The target is a Roadblock/LAMTOR2 domain-containing protein from Chloroflexota.

Target sequence: MSTKNHRTTGSTPSPSLQRILEQARNKGGFQVSVLTSTEGLPIITTPSTYNSDLASAMVALLQKVSNEAQRQLGMSEVDEVTIRGRDHTRLVCRRIIVAEDELILVAIVPPGHAYRRVMNWAVREIRRALS

Starting antibody Fv, numbered sequentially along each chain: VH: QVQLKESGPGLVAPSQSLSITCTVSGFSLTSYGVHWVRQPPGKGLEWLGVIKIEGGTSYNSALMSRLSINRDNSKSQVFLKLNSLQTDDTAIYYCARLPSLSILYFDYWGQGTLVTVSA VL: DIQMTQSPASLSASVGETVTITCRASENINFNVAWYQHKQGKSPQLLVYNNDKLAEGVPSRFSGSGSGTQFSLKINSLQPEDFGSYYCQHFDFPELTFGGGTKLEIK

Folding the sequences together gives this model.
Amino acid sequence: MSTKNHRTTGSTPSPSLQRILEQARNKGGFQVSVLTSTEGLPIITTPSTYNSDLASAMVALLQKVSNEAQRQLGMSEVDEVTIRGRDHTRLVCRRIIVAEDELILVAIVPPGHAYRRVMNWAVREIRRALS
Amino acid sequence: QVQLKESGPGLVAPSQSLSITCTVSGFSLTSYGVHWVRQPPGKGLEWLGVIKIEGGTSYNSALMSRLSINRDNSKSQVFLKLNSLQTDDTAIYYCARLPSLSILYFDYWGQGTLVTVSA
Amino acid sequence: DIQMTQSPASLSASVGETVTITCRASENINFNVAWYQHKQGKSPQLLVYNNDKLAEGVPSRFSGSGSGTQFSLKINSLQPEDFGSYYCQHFDFPELTFGGGTKLEIK
Repeated sequence: MSTKNHRTTGSTPSPSLQRILEQARNKGGFQVSVLTSTEGLPIITTPSTYNSDLASAMVALLQKVSNEAQRQLGMSEVDEVTIRGRDHTRLVCRRIIVAEDELILVAIVPPGHAYRRVMNWAVREIRRALS
Repeated sequence: QVQLKESGPGLVAPSQSLSITCTVSGFSLTSYGVHWVRQPPGKGLEWLGVIKIEGGTSYNSALMSRLSINRDNSKSQVFLKLNSLQTDDTAIYYCARLPSLSILYFDYWGQGTLVTVSA
Repeated sequence: DIQMTQSPASLSASVGETVTITCRASENINFNVAWYQHKQGKSPQLLVYNNDKLAEGVPSRFSGSGSGTQFSLKINSLQPEDFGSYYCQHFDFPELTFGGGTKLEIK
């Protein structure tokens, strides 16, 4: 049996969750990126000065919209909600399910910025880091 | 009822390898990550690493060349192996559970097992 | 990569006093600071999570506060059972960092 096998090669290439959200915000030009629990407890907020009470409000809104869409329209469980204001700012909420856990990725996207590719990239990176 | 319990060798000679088993009950290793933490005598707590729900691992960078964490899900056991032991690896070793990926603190700890590295 | 610098390393106080223990993060962090009490012969016990949330069953004389790079644990009206060591913890999954610890001795 060899004791030479080093564990550093190929075992954990993923960056931390904080770095992933910072990268997503930079890549997408988002005003805010938040990773939060389904109860609205923020896990990562970028920028760090973002108000955690607003994260709770965003999660509550997502849950309410999801429940009504399922109940009233017969949709399957909603995994993404996008709300666009009149100024074309978008609030984008994306569910991330890993095993028995559920997290919510939120982005505030200014007018003129696309978000879907960056959000998909972020979800993949978050899944990798959690696995 | 969630429990974790460490079982280790007690006394080990320098340059040999340490193996500690964390036996868990009340939850599945495929649903919860298990972390390892140690406390050298007279010093503070030191995080060692984690085995995650799909078997991925992450290690403290200071120890990663000597450390491995493995598991056997069917036996509800997590294994810590630390190679090339030195006397300053003497510590109480704990395993601990992260309750969910959205709750970032340990909710359950094992009782700890003392490992002494001495000639 | 994030380091937590905890101070003081040791502290002596009388029953009834109020004490404050601090942690400074090497980078601006926002959440995921927890505080543990660790008494000799026992496993660490959670006191505070998510900076300022009191864990279930923990007496209200304990409180956490802070944001950015500065975080504190405050113990009001110190009791004899409060002696022991205290640790701050930051968690940036999958990595976890403990502060260096504070040994609280009751005078």

All structures and binding outcomes here are computed predictions, not measurements.

## Mutant 1

VH p.Lys52Asn + VH p.Ser100Tyr is predicted to bind far worse than the starting design, which remains the incumbent. VH Lys52 hydrogen-bonds to the backbone of target Ala129 and rests against target Ser131, a reach asparagine may lack. Tyrosine adds bulk where VH Ser100 grazes target Asp101. The mutant has no reliable placement, so these explanations are inferences.

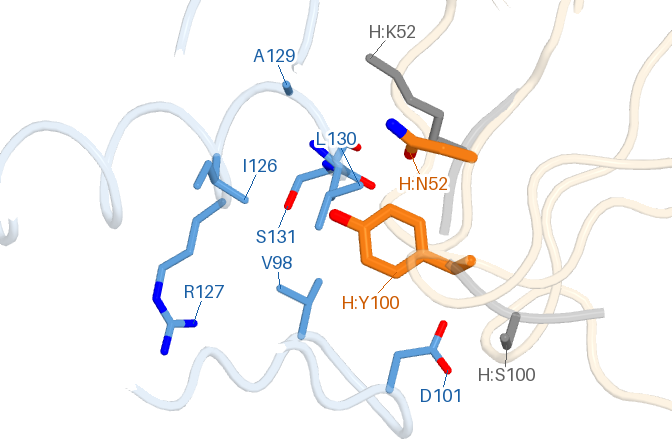
VH p.Lys52Asn + VH p.Ser100Tyr overlaid on the earlier pose near target Asp101, Ala129 and Ser131, with old side chains gray, new ones orange and target residues blue. These views use one predicted model apiece and draw its polar contacts as dashes; the discussion ignores those that don't recur across predictions.

## Mutant 2

With VH p.Ser100Ile + VL p.Asn32Leu + VL p.Asn50Glu + VL p.Phe93Leu, predicted binding is much worse and the pose uncertain. Leucine cannot reproduce the side-chain hydrogen bond from VL Asn32 to the target's Ile43 backbone. The ring of VL Phe93, which lies against target Leu17, Ala129 and Leu130, also goes. The other swaps alter only glancing contacts.

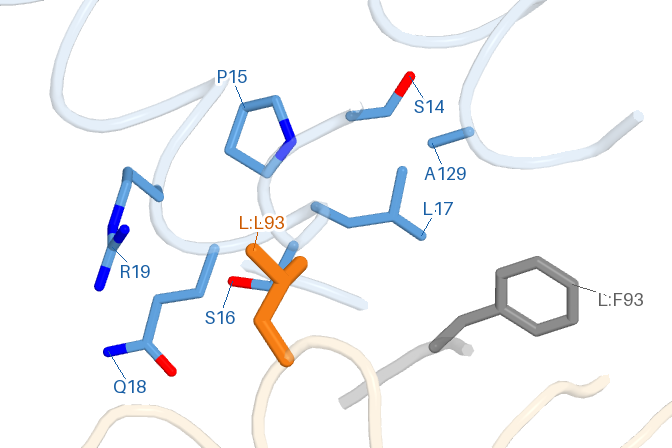
VL p.Phe93Leu overlaid on the earlier pose near target Leu17 and Ala129.

## Mutant 3

VH p.Ile53Val + VH p.Ser58Asn + VH p.Leu98Phe + VL p.Asn51Thr is predicted to bind worse, and does not dock convincingly. Of the original residues, only VH Ile53 makes substantial contact, against target Ala99. VH Ser58 brushes target Thr12, and the other two make no consistent contact. This does little to explain the loss.

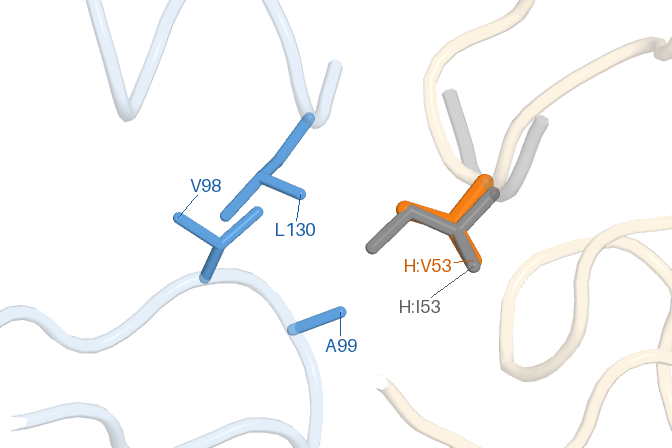
VH p.Ile53Val with target Val98, Ala99 and Leu130.

## Mutant 4

For VH p.Lys52Arg + VH p.Ile53Thr + VH p.Gly56Met + VH p.Leu101Arg, the prediction is far worse binding, with no dependable pose. VH Leu101 nestles against target Val98, Asp101 and Leu130, and its backbone hydrogen-bonds to that aspartate. Arginine probably suits this largely greasy patch poorly, though the three CDR-H2 swaps could contribute too.

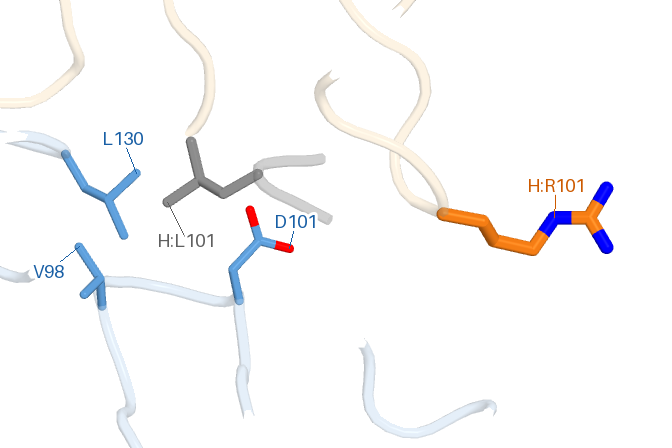
VH p.Leu101Arg overlaid on the earlier pose beside target Val98, Asp101 and Leu130.

## Mutant 5

VH p.Lys52Ile + VL p.Phe93Ile is predicted to bind much worse, and its placement is unresolved. Both original residues touch target Ala129 in the C-terminal helix. Isoleucine removes the lysine's hydrogen-bond donor, and in VL it puts a branched side chain beside the backbone pairing with target Leu17. Either could be costly.

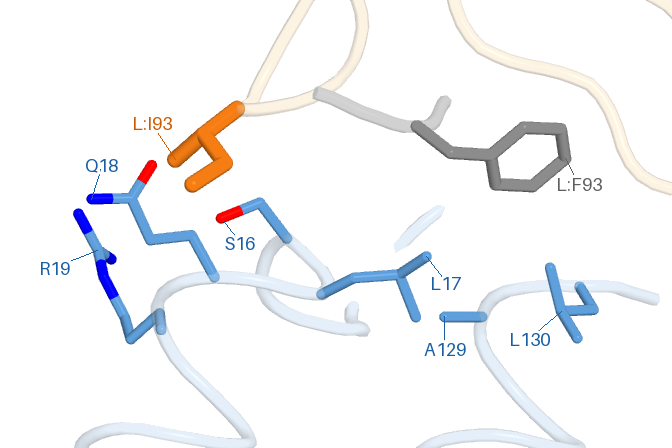
VL p.Phe93Ile overlaid on the earlier pose near target Leu17, Ala129 and Leu130.

## Mutant 6

The pair VH p.Ser100Pro + VL p.Asp92Tyr also gives far worse predicted binding and no trustworthy pose. VL Asp92 hydrogen-bonds to target Ser16 and the backbone of target Gln18. A short carboxylate suits such donors at the start of a helix, where tyrosine is probably too large. Proline may also distort CDR-H3.

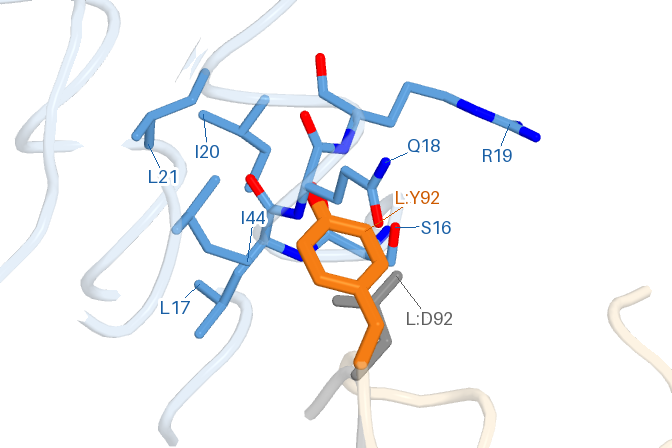
VL p.Asp92Tyr overlaid on the earlier pose near target Ser16, Leu17 and Gln18.

## Mutant 7

VH p.Lys52Gly + VH p.Ile53Tyr is expected to bind far worse, again without a settled pose. Glycine removes the side chain that reaches target Ala129 and Ser131, while tyrosine may crowd target Ala99.

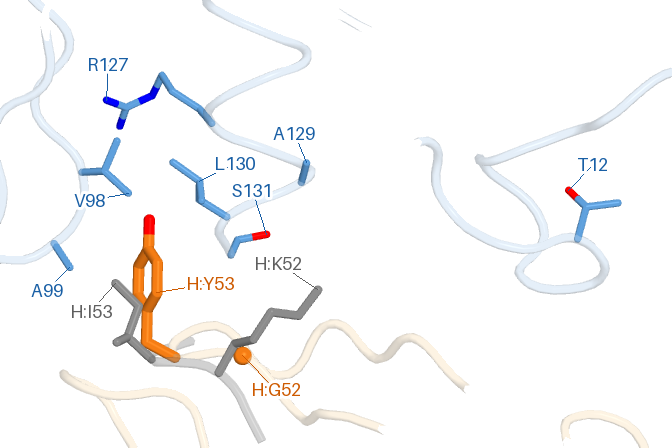
VH p.Lys52Gly + VH p.Ile53Tyr with target Ala99, Ala129 and Ser131.

## Mutant 8

VH p.Glu54Lys + VL p.Glu95Leu is predicted to bind better and becomes the incumbent. VH Lys54 keeps the glutamate's packing against target Ser131 and adds a backbone-to-backbone hydrogen bond. Ser131 ends the modelled chain, so removing negative charge near its carboxylate may help. VL Leu95 grazes target Ser16, where the glutamate made no consistent contact, and VL Asp92 now packs there too. The gain comes despite VH Ser31 losing its hydrogen bond to target Glu100 and VL Glu27 approaching the like-charged target Glu22.

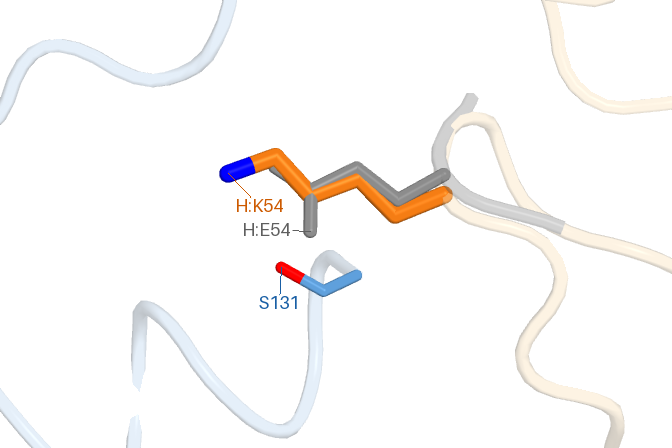
VH p.Glu54Lys beside target Ser131.

## Mutant 9

Predicted binding is far worse for VH p.Ile53Lys + VH p.Ser100Phe + VH p.Ser102Phe + VH p.Leu104Asp, which cannot be placed reliably. Rings replace small serines facing target Asp101 and Ser37, and charges replace hydrophobic side chains skimming target Val98, Leu130 and Ile43. Crowding and buried charge are both plausible causes.

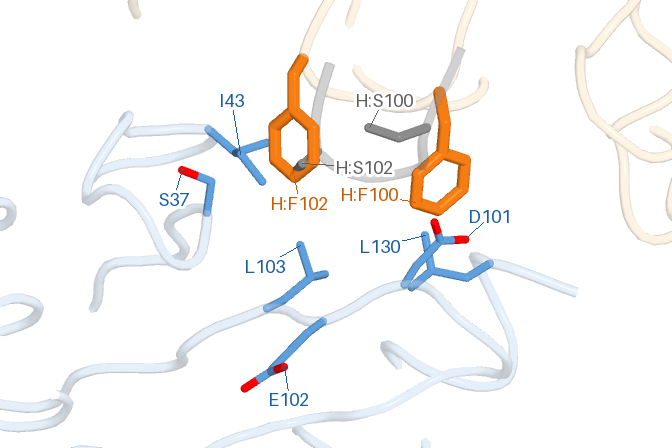
VH p.Ser100Phe + VH p.Ser102Phe with target Ser37, Asp101 and Leu103.

## Mutant 10

VH p.Ile53Leu + VH p.Gly55Arg + VL p.Asp92Glu + VL p.Phe93Glu is predicted to bind much worse, with an indeterminate pose. VL Glu92 retains the charge but may overshoot target Ser16 and Gln18, while VL Glu93 brings a carboxylate to a site lined by target leucines. The VH swaps alter only light contacts near the target's C-terminus.

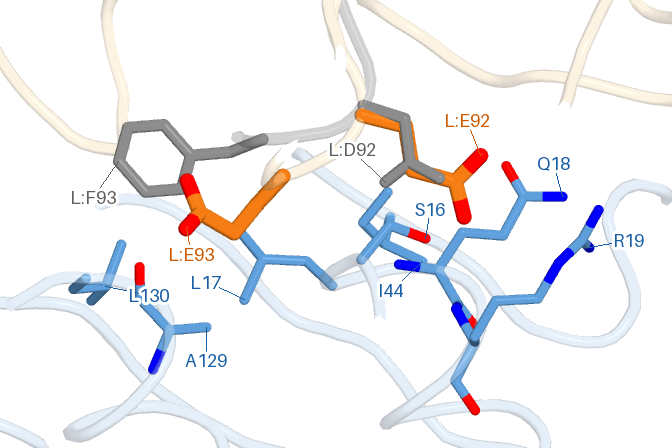
VL p.Asp92Glu + VL p.Phe93Glu overlaid on the earlier pose near target Ser16, Leu17, Gln18 and Leu130.

## Mutant 11

VL p.Ile29Asn + VL p.Phe31His leaves predicted binding about the same, so the incumbent stays. VL Asn29 skims target Gln18 and Ser48 just as isoleucine does. VL His31 keeps the phenylalanine's contact with target Pro42, trades target Ser52 for Ile44, and hydrogen-bonds to target Thr45. This surface seems to accept either ring.

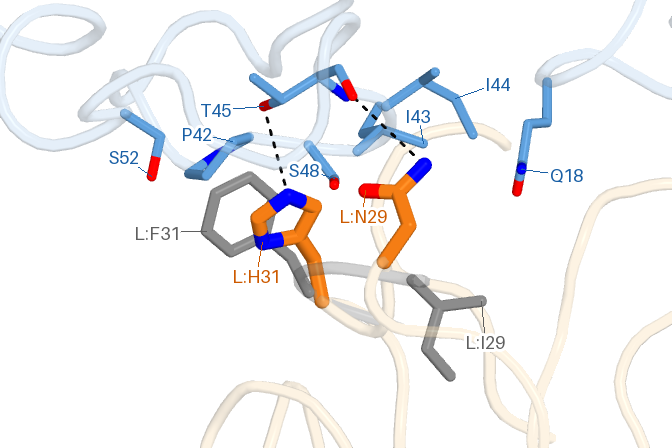
VL p.Ile29Asn + VL p.Phe31His with target Gln18, Pro42, Thr45 and Ser48.

## Mutant 12

VH p.Lys52Leu + VH p.Gly56Gln + VH p.Ser102Asp + VL p.Asp92Asn is predicted to bind far worse and yields no credible pose. The swaps remove the VH Lys52 amine, add bulk where VH Gly56 pairs with the target's Ser131 backbone, and put charge beside target Ser37. VL Asn92 preserves shape but loses the charge facing target Ser16 and Gln18. No single culprit can be identified.

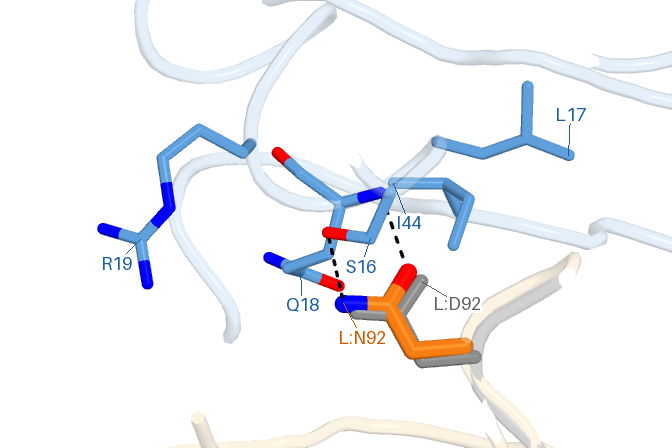
VL p.Asp92Asn with target Ser16, Leu17 and Gln18.

## Mutant 13

Combining VH p.Lys52Arg + VH p.Leu104Tyr + VL p.Asp92Thr + VL p.Phe93Tyr gives much worse predicted binding and a doubtful pose. The hydrogen-bonding residues VH Lys52 and VL Asp92 both change again. The tyrosines may also bring hydroxyls into hydrophobic surroundings, at target Ile43, Leu17 and Leu130.

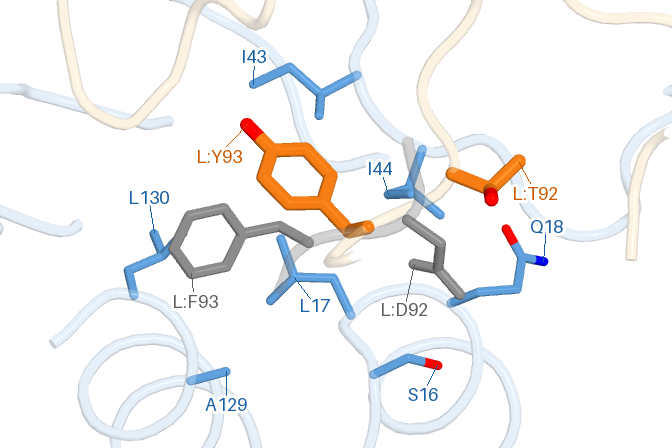
VL p.Asp92Thr + VL p.Phe93Tyr with target Ser16, Leu17, Gln18 and Leu130.

## Mutant 14

VH p.Gly56Asp + VH p.Ser58Asn is predicted to bind better and takes over as incumbent. VH Asp56 gives up the glycine's backbone bond to target Ser131, only brushing it and target Ser11. VH Asn58 just reaches target Pro13 and Ser14, where serine made no consistent contact. VL Pro94 settles against target Ser16, while VL Glu27 loses both a salt bridge to target Arg19 and its unfavorable approach to target Glu22. These mixed changes do not clearly explain the gain.

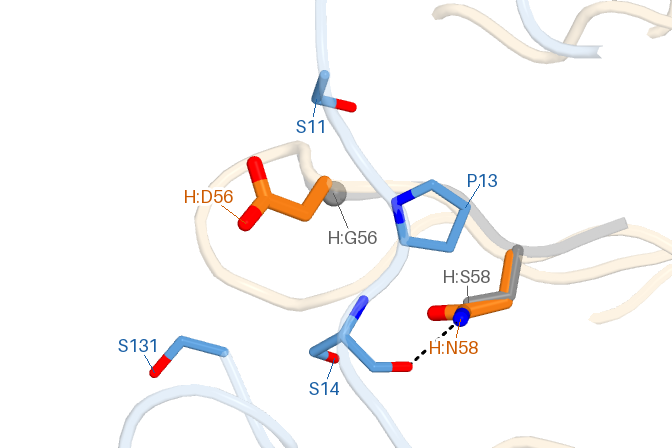
VH p.Gly56Asp + VH p.Ser58Asn with target Ser11, Pro13, Ser14 and Ser131.

## Mutant 15

For VH p.Leu104Phe + VL p.Phe93Ala, predicted binding is far better, making this the incumbent. VH Phe104 keeps the leucine's contact with target Ile43 and extends to target Leu130. VL Ala93 lets go of target Ala129 and Leu130 but retains the packing and backbone bond with target Leu17.

The pose shifts. VH Ser100 and the VH Ser102 backbone gain hydrogen bonds to target Asp101, VH Lys52 switches from the target's Ala129 backbone to that of Arg128, and VH Leu101 leaves target Leu130. Shrinking the VL side chain may make room for the VH ring, which would fit the poor showing of larger VL replacements, but neither swap is tested alone.

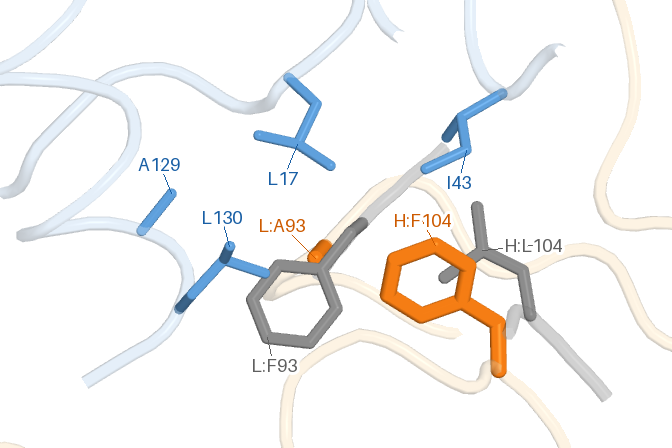
VH p.Leu104Phe + VL p.Phe93Ala with target Leu17, Ile43, Ala129 and Leu130.

## Mutant 16

VH p.Gly33Thr + VH p.Ile53Val + VH p.Asp56Gly + VL p.Leu96Val is predicted to bind better and is carried forward. VH Val53 keeps the isoleucine's packing on target Ser131 and adds a backbone pairing, while VH Thr33 newly grazes target Leu130. Restoring VH Gly56 drops faint contacts with target Arg7 and Thr8, and VL position 96 still makes no consistent contact.

VH Lys52 and VH Asn58 now hydrogen-bond to target Ser14, and VL Phe31 gains target Ile44. Credit belongs to the set. Both VH Val53 and VH Asn58 appeared in mutant 3, so that loss probably reflects its other swaps or its different background.

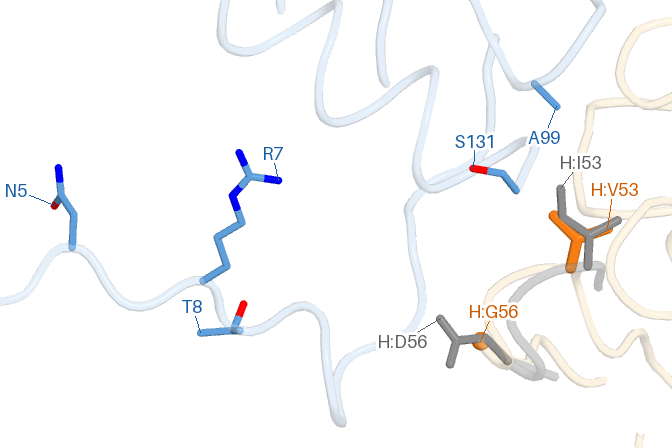
VH p.Ile53Val + VH p.Asp56Gly with target Arg7, Thr8 and Ser131.

## Mutant 17

VH p.Asn58Leu + VL p.Asn32Gly is predicted to bind far worse, and the incumbent stands. The asparagines hydrogen-bond to the target backbone at Ser14 and Ile43, respectively, and neither replacement holds any contact. The pose moves, breaking the bond from VH Lys52 to target Ser14 and one from VH Ser102 to target Asp101. VL Phe31 leaves target Thr45, and new packing of VH Met64 on target Arg7 does not compensate. At least one amide probably anchors the pose.

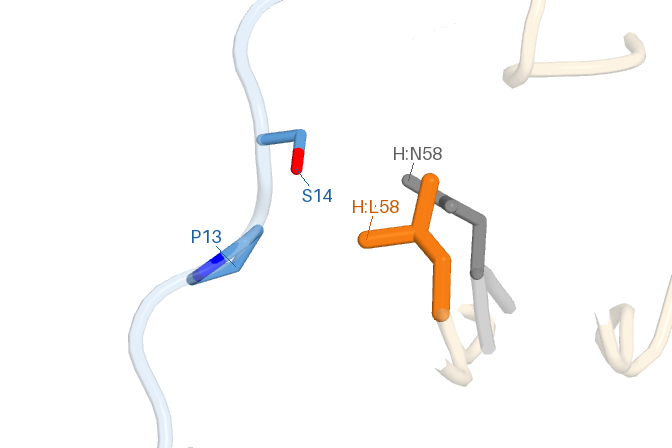
VH p.Asn58Leu with target Pro13 and Ser14.

## What this target wants

The overall best is mutant 16, predicted to bind far better than the start, with a confidently modelled interface: VH: QVQLKESGPGLVAPSQSLSITCTVSGFSLTSYTVHWVRQPPGKGLEWLGVIKVKGGTNYNSALMSRLSINRDNSKSQVFLKLNSLQTDDTAIYYCARLPSLSIFYFDYWGQGTLVTVSA VL: DIQMTQSPASLSASVGETVTITCRASENINFNVAWYQHKQGKSPQLLVYNNDKLAEGVPSRFSGSGSGTQFSLKINSLQPEDFGSYYCQHFDAPLVTFGGGTKLEIK

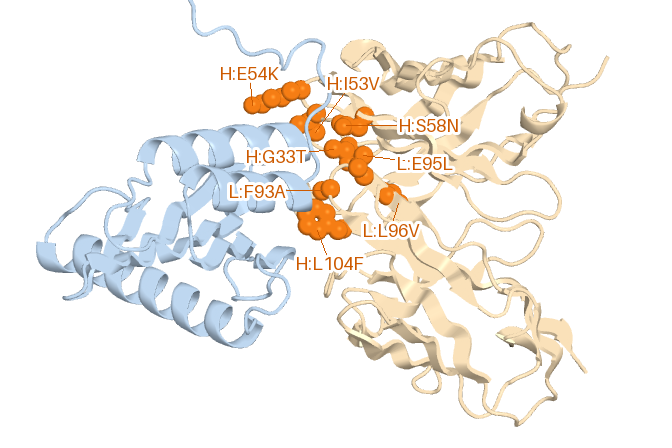
The final complex, with the target pale blue, the binder pale orange and side chains that differ from the start as orange spheres.

The predictions favor polar groups that meet exposed target backbone. VH Lys52 reaches target Arg128, VH Asn58 target Ser14, VL Asn30 target Ser48, VL Asn32 target Ile43, and VL Asp92 target Leu17 and Gln18. Every mutant replacing VH Lys52, VL Asn32 or VL Asp92 is predicted to bind far worse, although always alongside other swaps.

For packing, they favor VH Phe104 on target Ile43 and Leu130, paired with a small VL Ala93 at target Leu17. VH Leu101 covers target Val98, and a ring at VL position 31 covers target Pro42 through Thr45. Small serines at VH positions 100 and 102 suit target Asp101, while VH Val53 and VH Lys54 hold target Ser131 through their backbones.

The models argue against bulk at those serines, charge in the hydrophobic patch, and removing the side chains that bond to the target's backbone.